The surface that this nanobody covered on the glycine cleavage H-family protein of Carnobacterium was a patchwork of strands, loops and short helical segments, with hydrophobic side chains lying among acidic ones. Every structure and every effect on binding described here came from computation, not from an experiment.

Target sequence: MTVYYSENGLWLEEVQEGIKVGISAKGQDDLGEVMFVDLTPETTQVEKDATLIGVEAAKAVTELTSPVKGQVVAWNLELSENPELLNSTKKEDNWIVILDQVDKELLSSLAISE

Starting nanobody: DVQLVESGGGLVQAGGSLRLSCAASGFTFSDYNMYWGRQAPGKGREWVSGINKSGTVTAYASSVKGRFTISRDNAKNTLYLQMNNLKPEDTALYYCARGPSSYSGKEGDFYWGQGTQVTVSS

Predicted complex (target, then binder):
Amino acid sequence: MTVYYSENGLWLEEVQEGIKVGISAKGQDDLGEVMFVDLTPETTQVEKDATLIGVEAAKAVTELTSPVKGQVVAWNLELSENPELLNSTKKEDNWIVILDQVDKELLSSLAISE
Amino acid sequence: DVQLVESGGGLVQAGGSLRLSCAASGFTFSDYNMYWGRQAPGKGREWVSGINKSGTVTAYASSVKGRFTISRDNAKNTLYLQMNNLKPEDTALYYCARGPSSYSGKEGDFYWGQGTQVTVSS
């Protein structure tokens, strides 16, 4: 069970439903405490470098973009009302989206450590 | 045993309506975000709609927004999808799903129902 990492602060993990994506420890350190999440859950297809969520945090107001293309299986719908979940160290809390049909060659090219 | 049992699918003419139900058992329904997905022949699974634990936040894929309405009744352990103004491209096997929970690792994974077929004729 390999966890991959993007340079912009995301973890990616293969799960039964596809590729689960969340904020990594590096992403949390870069942003500081997250206070607001702008989730656009109408999106069903994510292109590489497309915005997953907007984030307002202590050190930055920015967008977290996807390192991979994929088809959305599910969004973490708790993030709008509970943005503090992105501050948790638990993957069951700080996940953002699950993507299917992700290119495994692209995924395997990502780092395996932060 | 965790169970999700979808019902209410069928054959309907374009422009028609169907209401899907998903009866849940074997877990505390109100602790989980719930979702509808669908899969048409030859396509991957597509996100359709989701609803948070309390029912206060709902979300829809752009292709169904304004036509479909997700709801839940936590007292009856039932998830619903009201589908109006159906189109031939809505033809698919529709699945409900229990989303992850922060309580447990294994129960933090998605659990999918078997699905109910919706066929929209032109």

Residues are numbered sequentially along each chain, not by an antibody scheme. In the starting model, the binder's framework residue W47 lay against target P41, V72, A74 and W75, and Y35 in CDR1 rested on target A74 and L77. CDR2 faced the target's acidic E78 and E81, while CDR3 reached its W95 and I98. Each design was built on the running best, initially this sequence.

The first design introduced S101R and F110R in CDR3, and the predicted effect was strongly negative. F110 had rested on target E17, A74, W95 and I98, while S101 only grazed E92. The variant had no reliable pose. Putting a charge on that largely hydrophobic patch may have been costly, though the two changes were not separated.

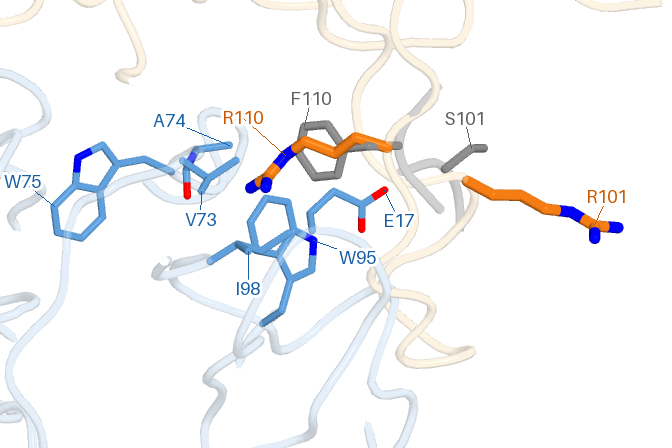
F110R and S101R near target E17, A74, W95 and I98, overlaid on the earlier pose, with old side chains gray, new ones orange and target residues blue. These views use one predicted model apiece and draw its polar contacts as dashes; only those that persist from model to model count as bonds in the text.

Pairing K53V in CDR2 with F110I had a positive predicted effect. V53 still lay against target E78 and added a hydrogen bond to it through its own backbone. I110 kept target E17 and I98 but gave up A74 and W95, suggesting that a smaller hydrophobic residue could serve here. Elsewhere, binder N52 and P100 gained contact with target L77 and I98 respectively, although some framework contacts were lost. Both changes were carried forward.

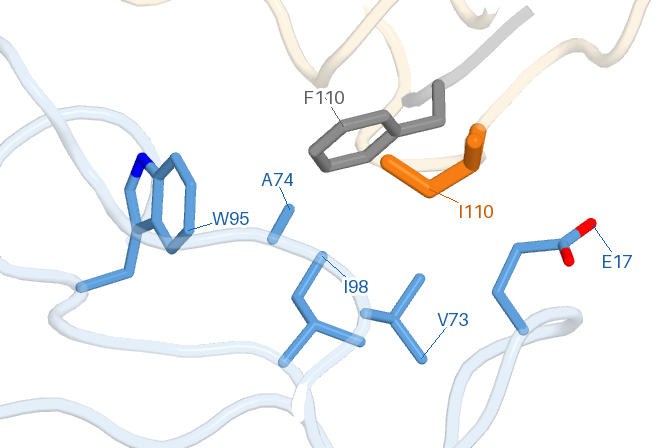
F110I beside target E17, A74, W95 and I98.

Next came N33Y in CDR1 and T56L in CDR2, for which the predicted effect was positive. N33 had only skimmed the target from W75 to E78, whereas tyrosine lay across L77 and E78 and hydrogen-bonded to E81. A ring tipped with a hydroxyl plausibly suited this meeting of hydrophobic and acidic surface. L56 lost threonine's hydrogen bond to E81 and found no steady partner. The pose also shifted, giving binder G44 and W47 backbone hydrogen bonds to target Q71 and V72. This became the running best.

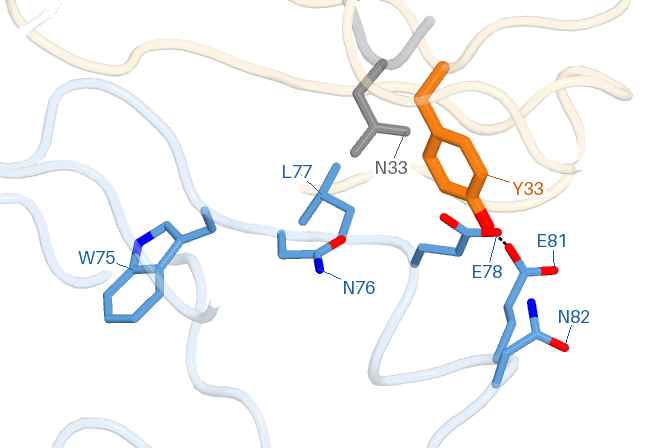
N33Y beside target L77, E78 and E81.

N52K in CDR2 with S101N in CDR3 gave a large negative predicted effect. N52 had touched and hydrogen-bonded to target E81, and S101 had just brushed E78. The variant could not be placed with confidence. Lysine's charge would complement E81, but it may have been too long for the space.

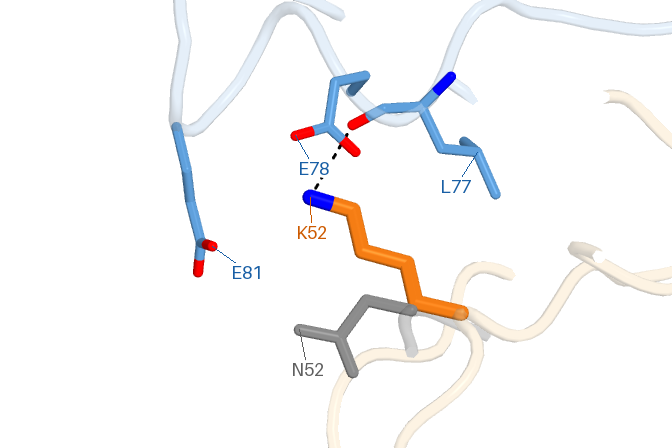
N52K near target L77, E78 and E81.

For Y33K, S101G and G108Y together, the predicted effect was sharply negative. The design removed the ring lying on target L77 and E78 and added bulk where a CDR3 glycine had skirted target K20 and E92. Either could have hurt, but no dependable pose emerged to show how.

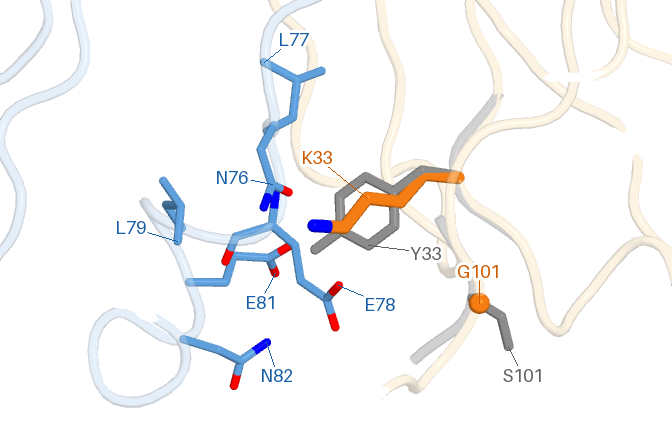
Y33K and S101G on the earlier pose, near target L77, E78 and E81.

Combining Y33N with V57I in CDR2 had a strongly negative predicted effect. I57 settled against target S80 and E81, but N33 made only glancing contact and lost tyrosine's hydrogen bond to E81. The pose moved, and binder G44 and R45 lost their backbone bonds to target Q71. The new packing apparently could not make up for these losses.

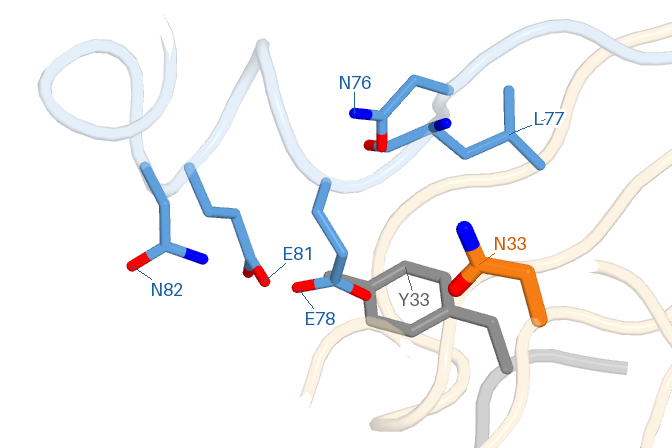
Y33N beside target L77, E78 and E81.

The predicted effect of Y33M with P100R was negative by a wide margin. Methionine lacked the hydroxyl that had bonded to target E81, and a long, charged arginine replaced the compact CDR3 proline lying on target W95. Both were plausible causes, though the model gave no trustworthy arrangement.

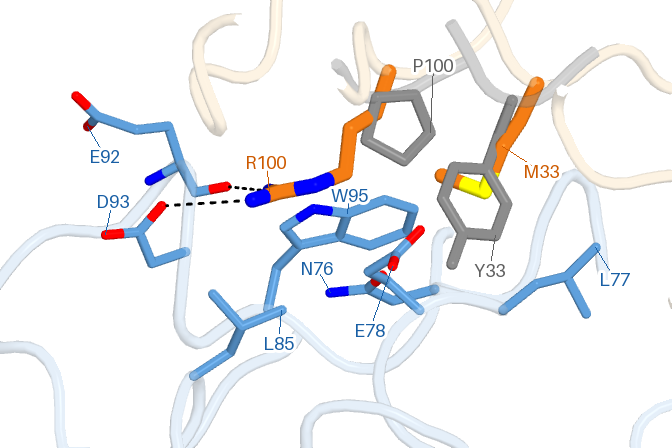
P100R and Y33M near target L77, E78, D93 and W95.

A design carrying Y33I, Y35A and I110L produced a large negative predicted effect. Y35 had covered target A74 and L77 and hydrogen-bonded to the backbone of W75, while I110 had by then come to lie on W95 and I98. No clear pose remained. Losing both CDR1 rings seemed a likelier cause than the conservative leucine change.

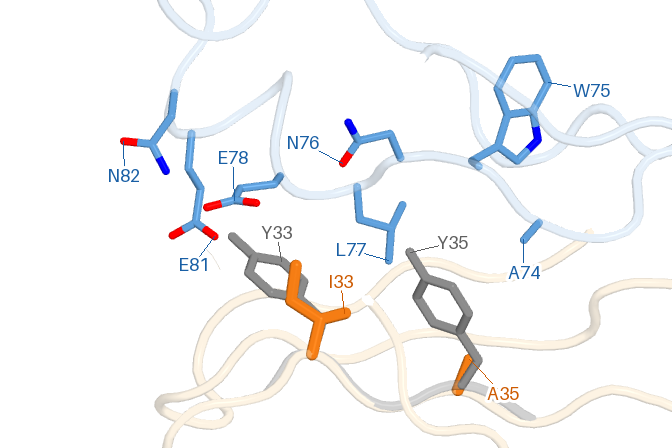
Y33I and Y35A on the earlier pose, near target A74, W75, L77 and E81.

With V57T and A59G in CDR2, the predicted effect was heavily negative. V57 had hardly reached target E81, but the methyl group of A59 had nestled against P41 and L77. Glycine removed that group and may have loosened the backbone, although the variant's placement was too uncertain to tell.

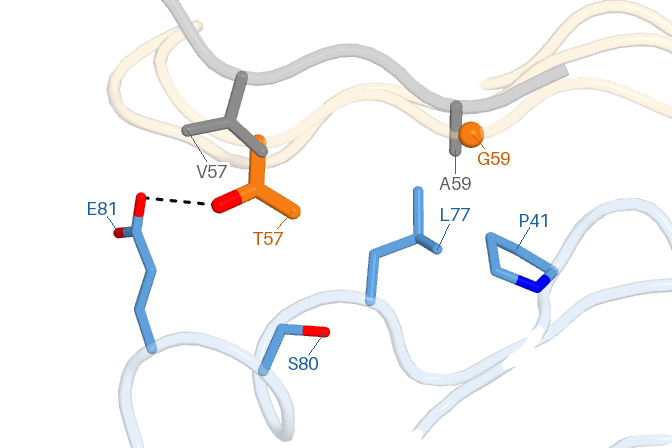
A59G and V57T near target P41, L77 and E81.

G50L in CDR2 and P100I in CDR3 together had a strongly negative predicted effect. G50 had sat at the edge of target L77, and P100 against W95. The model did not settle on a pose. Leucine may have crowded the interface, or the loop may have needed proline's rigidity.

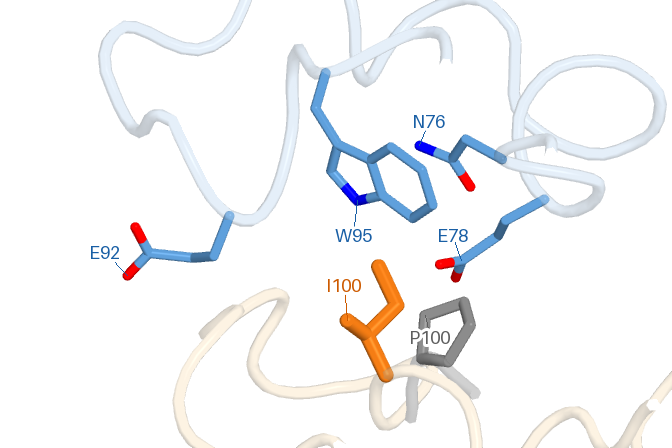
P100I on the earlier pose, near target N76, E78 and W95.

V53R, S101N and E107S were then tried together, and the predicted effect was positive. Neither V53 nor E107 had a steady partner in the running best, and S101 only grazed target E78. Now R53 formed a salt bridge with E78, N101 and S107 both hydrogen-bonded to target D93, and S107 lay against E92. Adding a positive charge, removing a negative one and supplying hydrogen-bond donors all plausibly suited these acidic helical residues. No single change could be credited, and all three entered the running best.

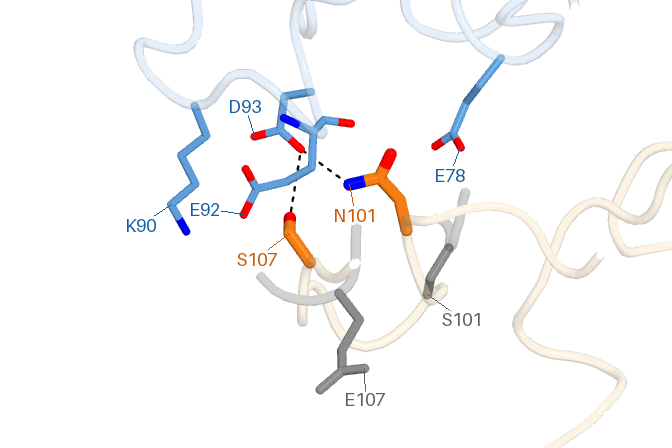
E107S and S101N near target E92 and D93, with the old binder overlaid on the new pose.

A large negative predicted effect followed from Y33F, G50R and N52S. Binder Y33 and N52 had both hydrogen-bonded to target E81. Phenylalanine could not do so, serine may have fallen short, and arginine added bulk beside target L77. Without a reliable pose, these remained inferences.

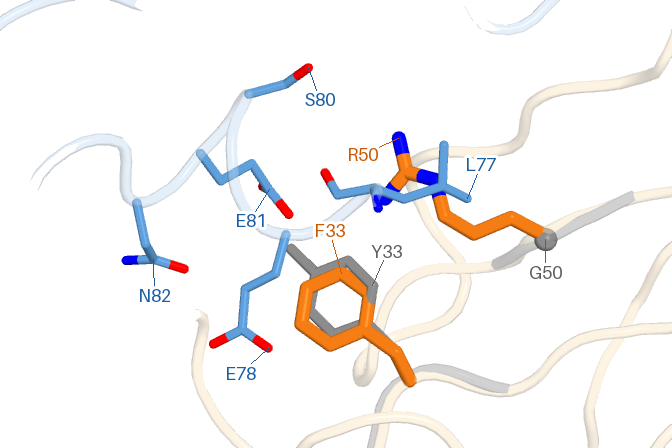
Y33F and G50R on the earlier pose, near target L77, E78 and E81.

R53N with G108N had a sharply negative predicted effect. The design gave up the charge that paired with target E78 and put a side chain on a flexible loop position near target E92. Either might have explained why the binder could no longer be placed confidently.

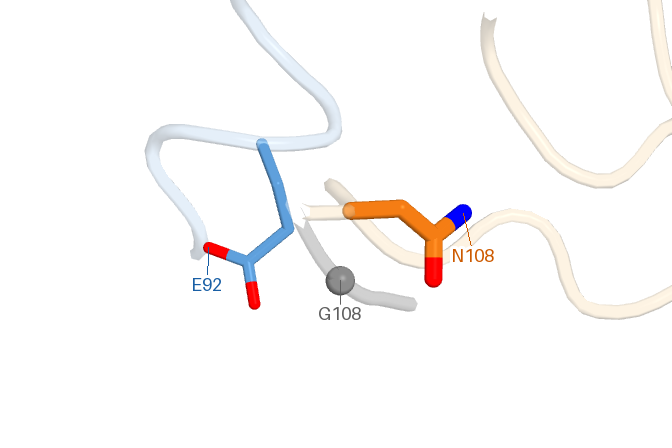
G108N on the earlier pose, beside target E92.

For R53S and N101H, the predicted effect was strongly negative. S53 held no steady contact in place of the salt bridge to target E78, and H101 merely brushed E78 instead of bonding to D93. Binder P100 also left target W95. A new backbone hydrogen bond from binder G105 to D93 apparently did not compensate.

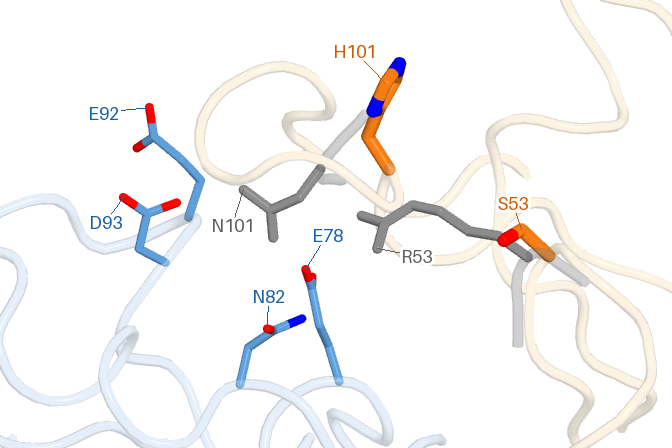
N101H and R53S near target E78, E92 and D93.

Y33N combined with S107D had a large negative predicted effect. N33 only skimmed the surface that tyrosine had covered, and D107 lost serine's contacts with target E92 and D93, probably through charge repulsion. As in the earlier design with Y33N, the pose shifted and the framework lost its backbone bonds to target Q71.

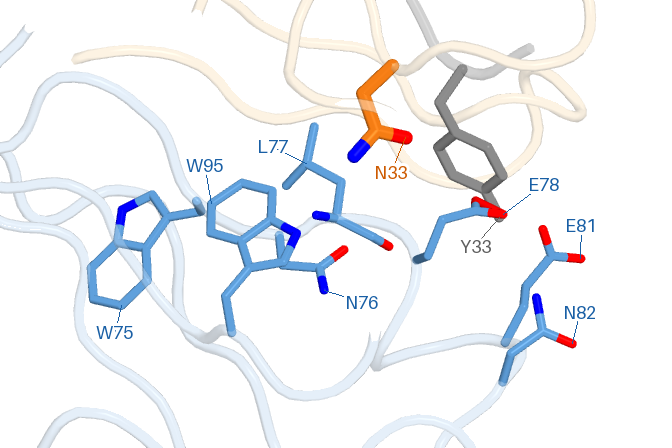
Y33N near target W75, L77, E78 and E81.

When Y33K, R53D and S107F were combined, the predicted effect was heavily negative. No credible pose was found, but each change had a likely cost. K33 removed the ring on target L77, D53 set a like charge near E78, and F107 lacked the hydroxyl that had bonded to D93.

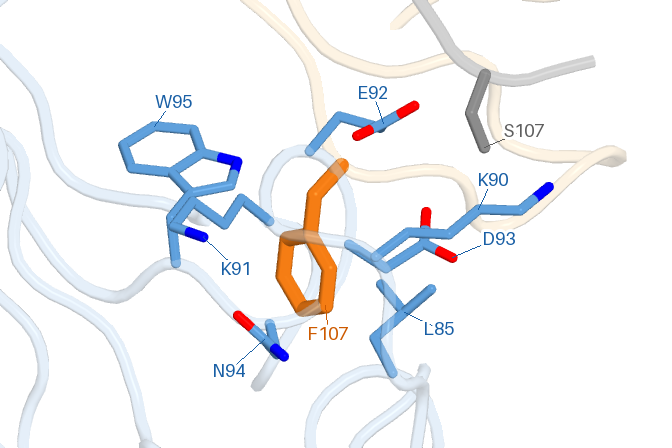
S107F on the earlier pose, near target E92, D93 and W95.

Y33R and G50M gave a strongly negative predicted effect. Arginine replaced the tyrosine spanning target L77, E78 and E81, and methionine added bulk close to L77. The pose was uncertain, but the result fitted the other designs that enlarged position 50, hinting at little room there.

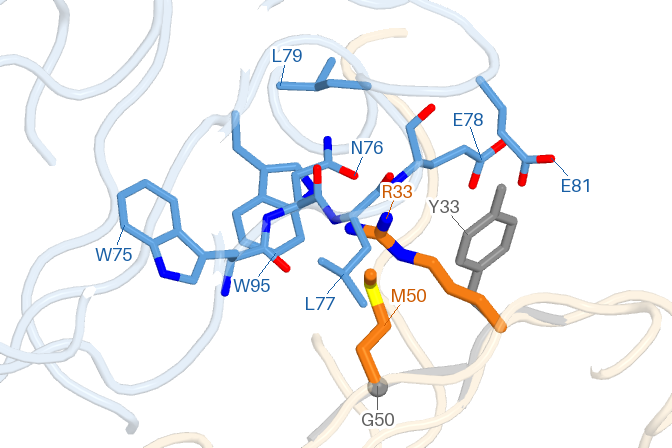
Y33R and G50M on the earlier pose, near target L77, E78 and E81.

The predicted effect of I51E with A59G, both in CDR2, was large and negative. I51 had scarcely met target L77, so a charge there may instead have disturbed the nanobody's own fold. A59G again removed the methyl group lying on target P41 and L77, and again the design had no dependable pose.

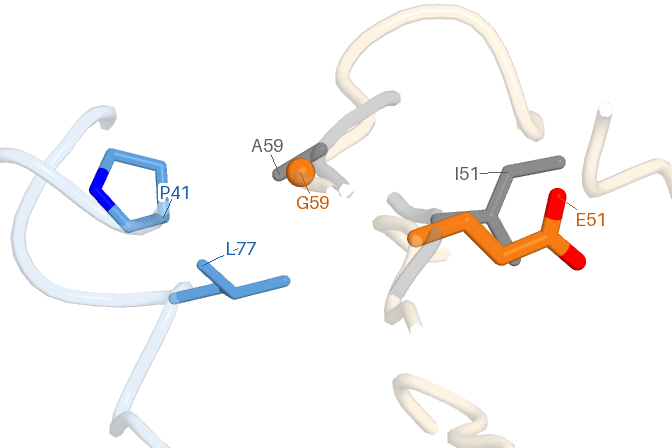
A59G and I51E near target P41 and L77.

P100I paired with S107D had a sharply negative predicted effect. The design replaced the proline on target W95 and brought an acid toward E92 and D93. Its placement was unreliable, and although both changes had appeared in other poor designs, neither was tested alone.

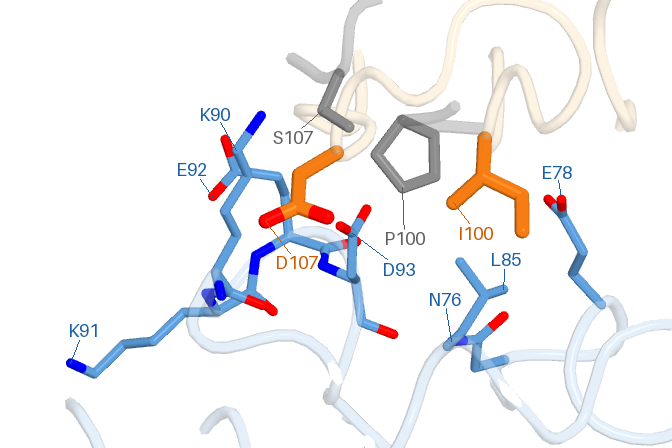
P100I and S107D on the earlier pose, near target E78, E92 and D93.

The best design overall was the one that added V53R, S101N and E107S. It differed from the start by N33Y, K53R, T56L, S101N, E107S and F110I, whose combined predicted effect was strongly positive, and its interface was modelled with confidence.

Final nanobody: DVQLVESGGGLVQAGGSLRLSCAASGFTFSDYYMYWGRQAPGKGREWVSGINRSGLVTAYASSVKGRFTISRDNAKNTLYLQMNNLKPEDTALYYCARGPNSYSGKSGDIYWGQGTQVTVSS

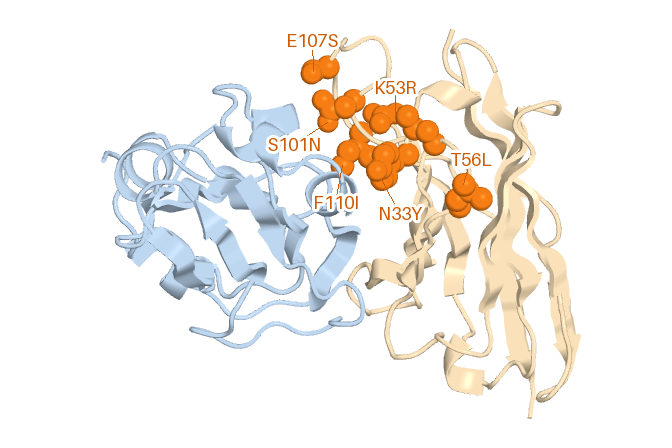
The final complex, with the target pale blue, the binder pale orange and side chains that differ from the start as orange spheres.

The predictions favored a binder that covered the target's hydrophobic L77 and W95 and offered donors or a positive charge to the surrounding acids. That meant tyrosines at binder positions 33 and 35 and a small alanine at 59 against L77, with proline at 100 and a hydrophobic isoleucine at 110 against W95. Binder Y33 and N52 hydrogen-bonded to target E81, R53 paired with E78, and the small, neutral N101 and S107 bonded to D93. The framework carried much of the rest, with G44, R45 and W47 along the target's Q71 to W75 strand, S62 and K65 at its E42, and W112 at its E17.

Because changes always came in groups, these preferences were inferences. The predictions disfavored designs that replaced Y33, N52, R53 or P100, enlarged G50, trimmed A59, or placed an acid at 53 or 107. Positive charge alone was not enough on this acidic surface, since designs with lysine or arginine at 33, 50, 52, 100, 101 or 110 all fared far worse.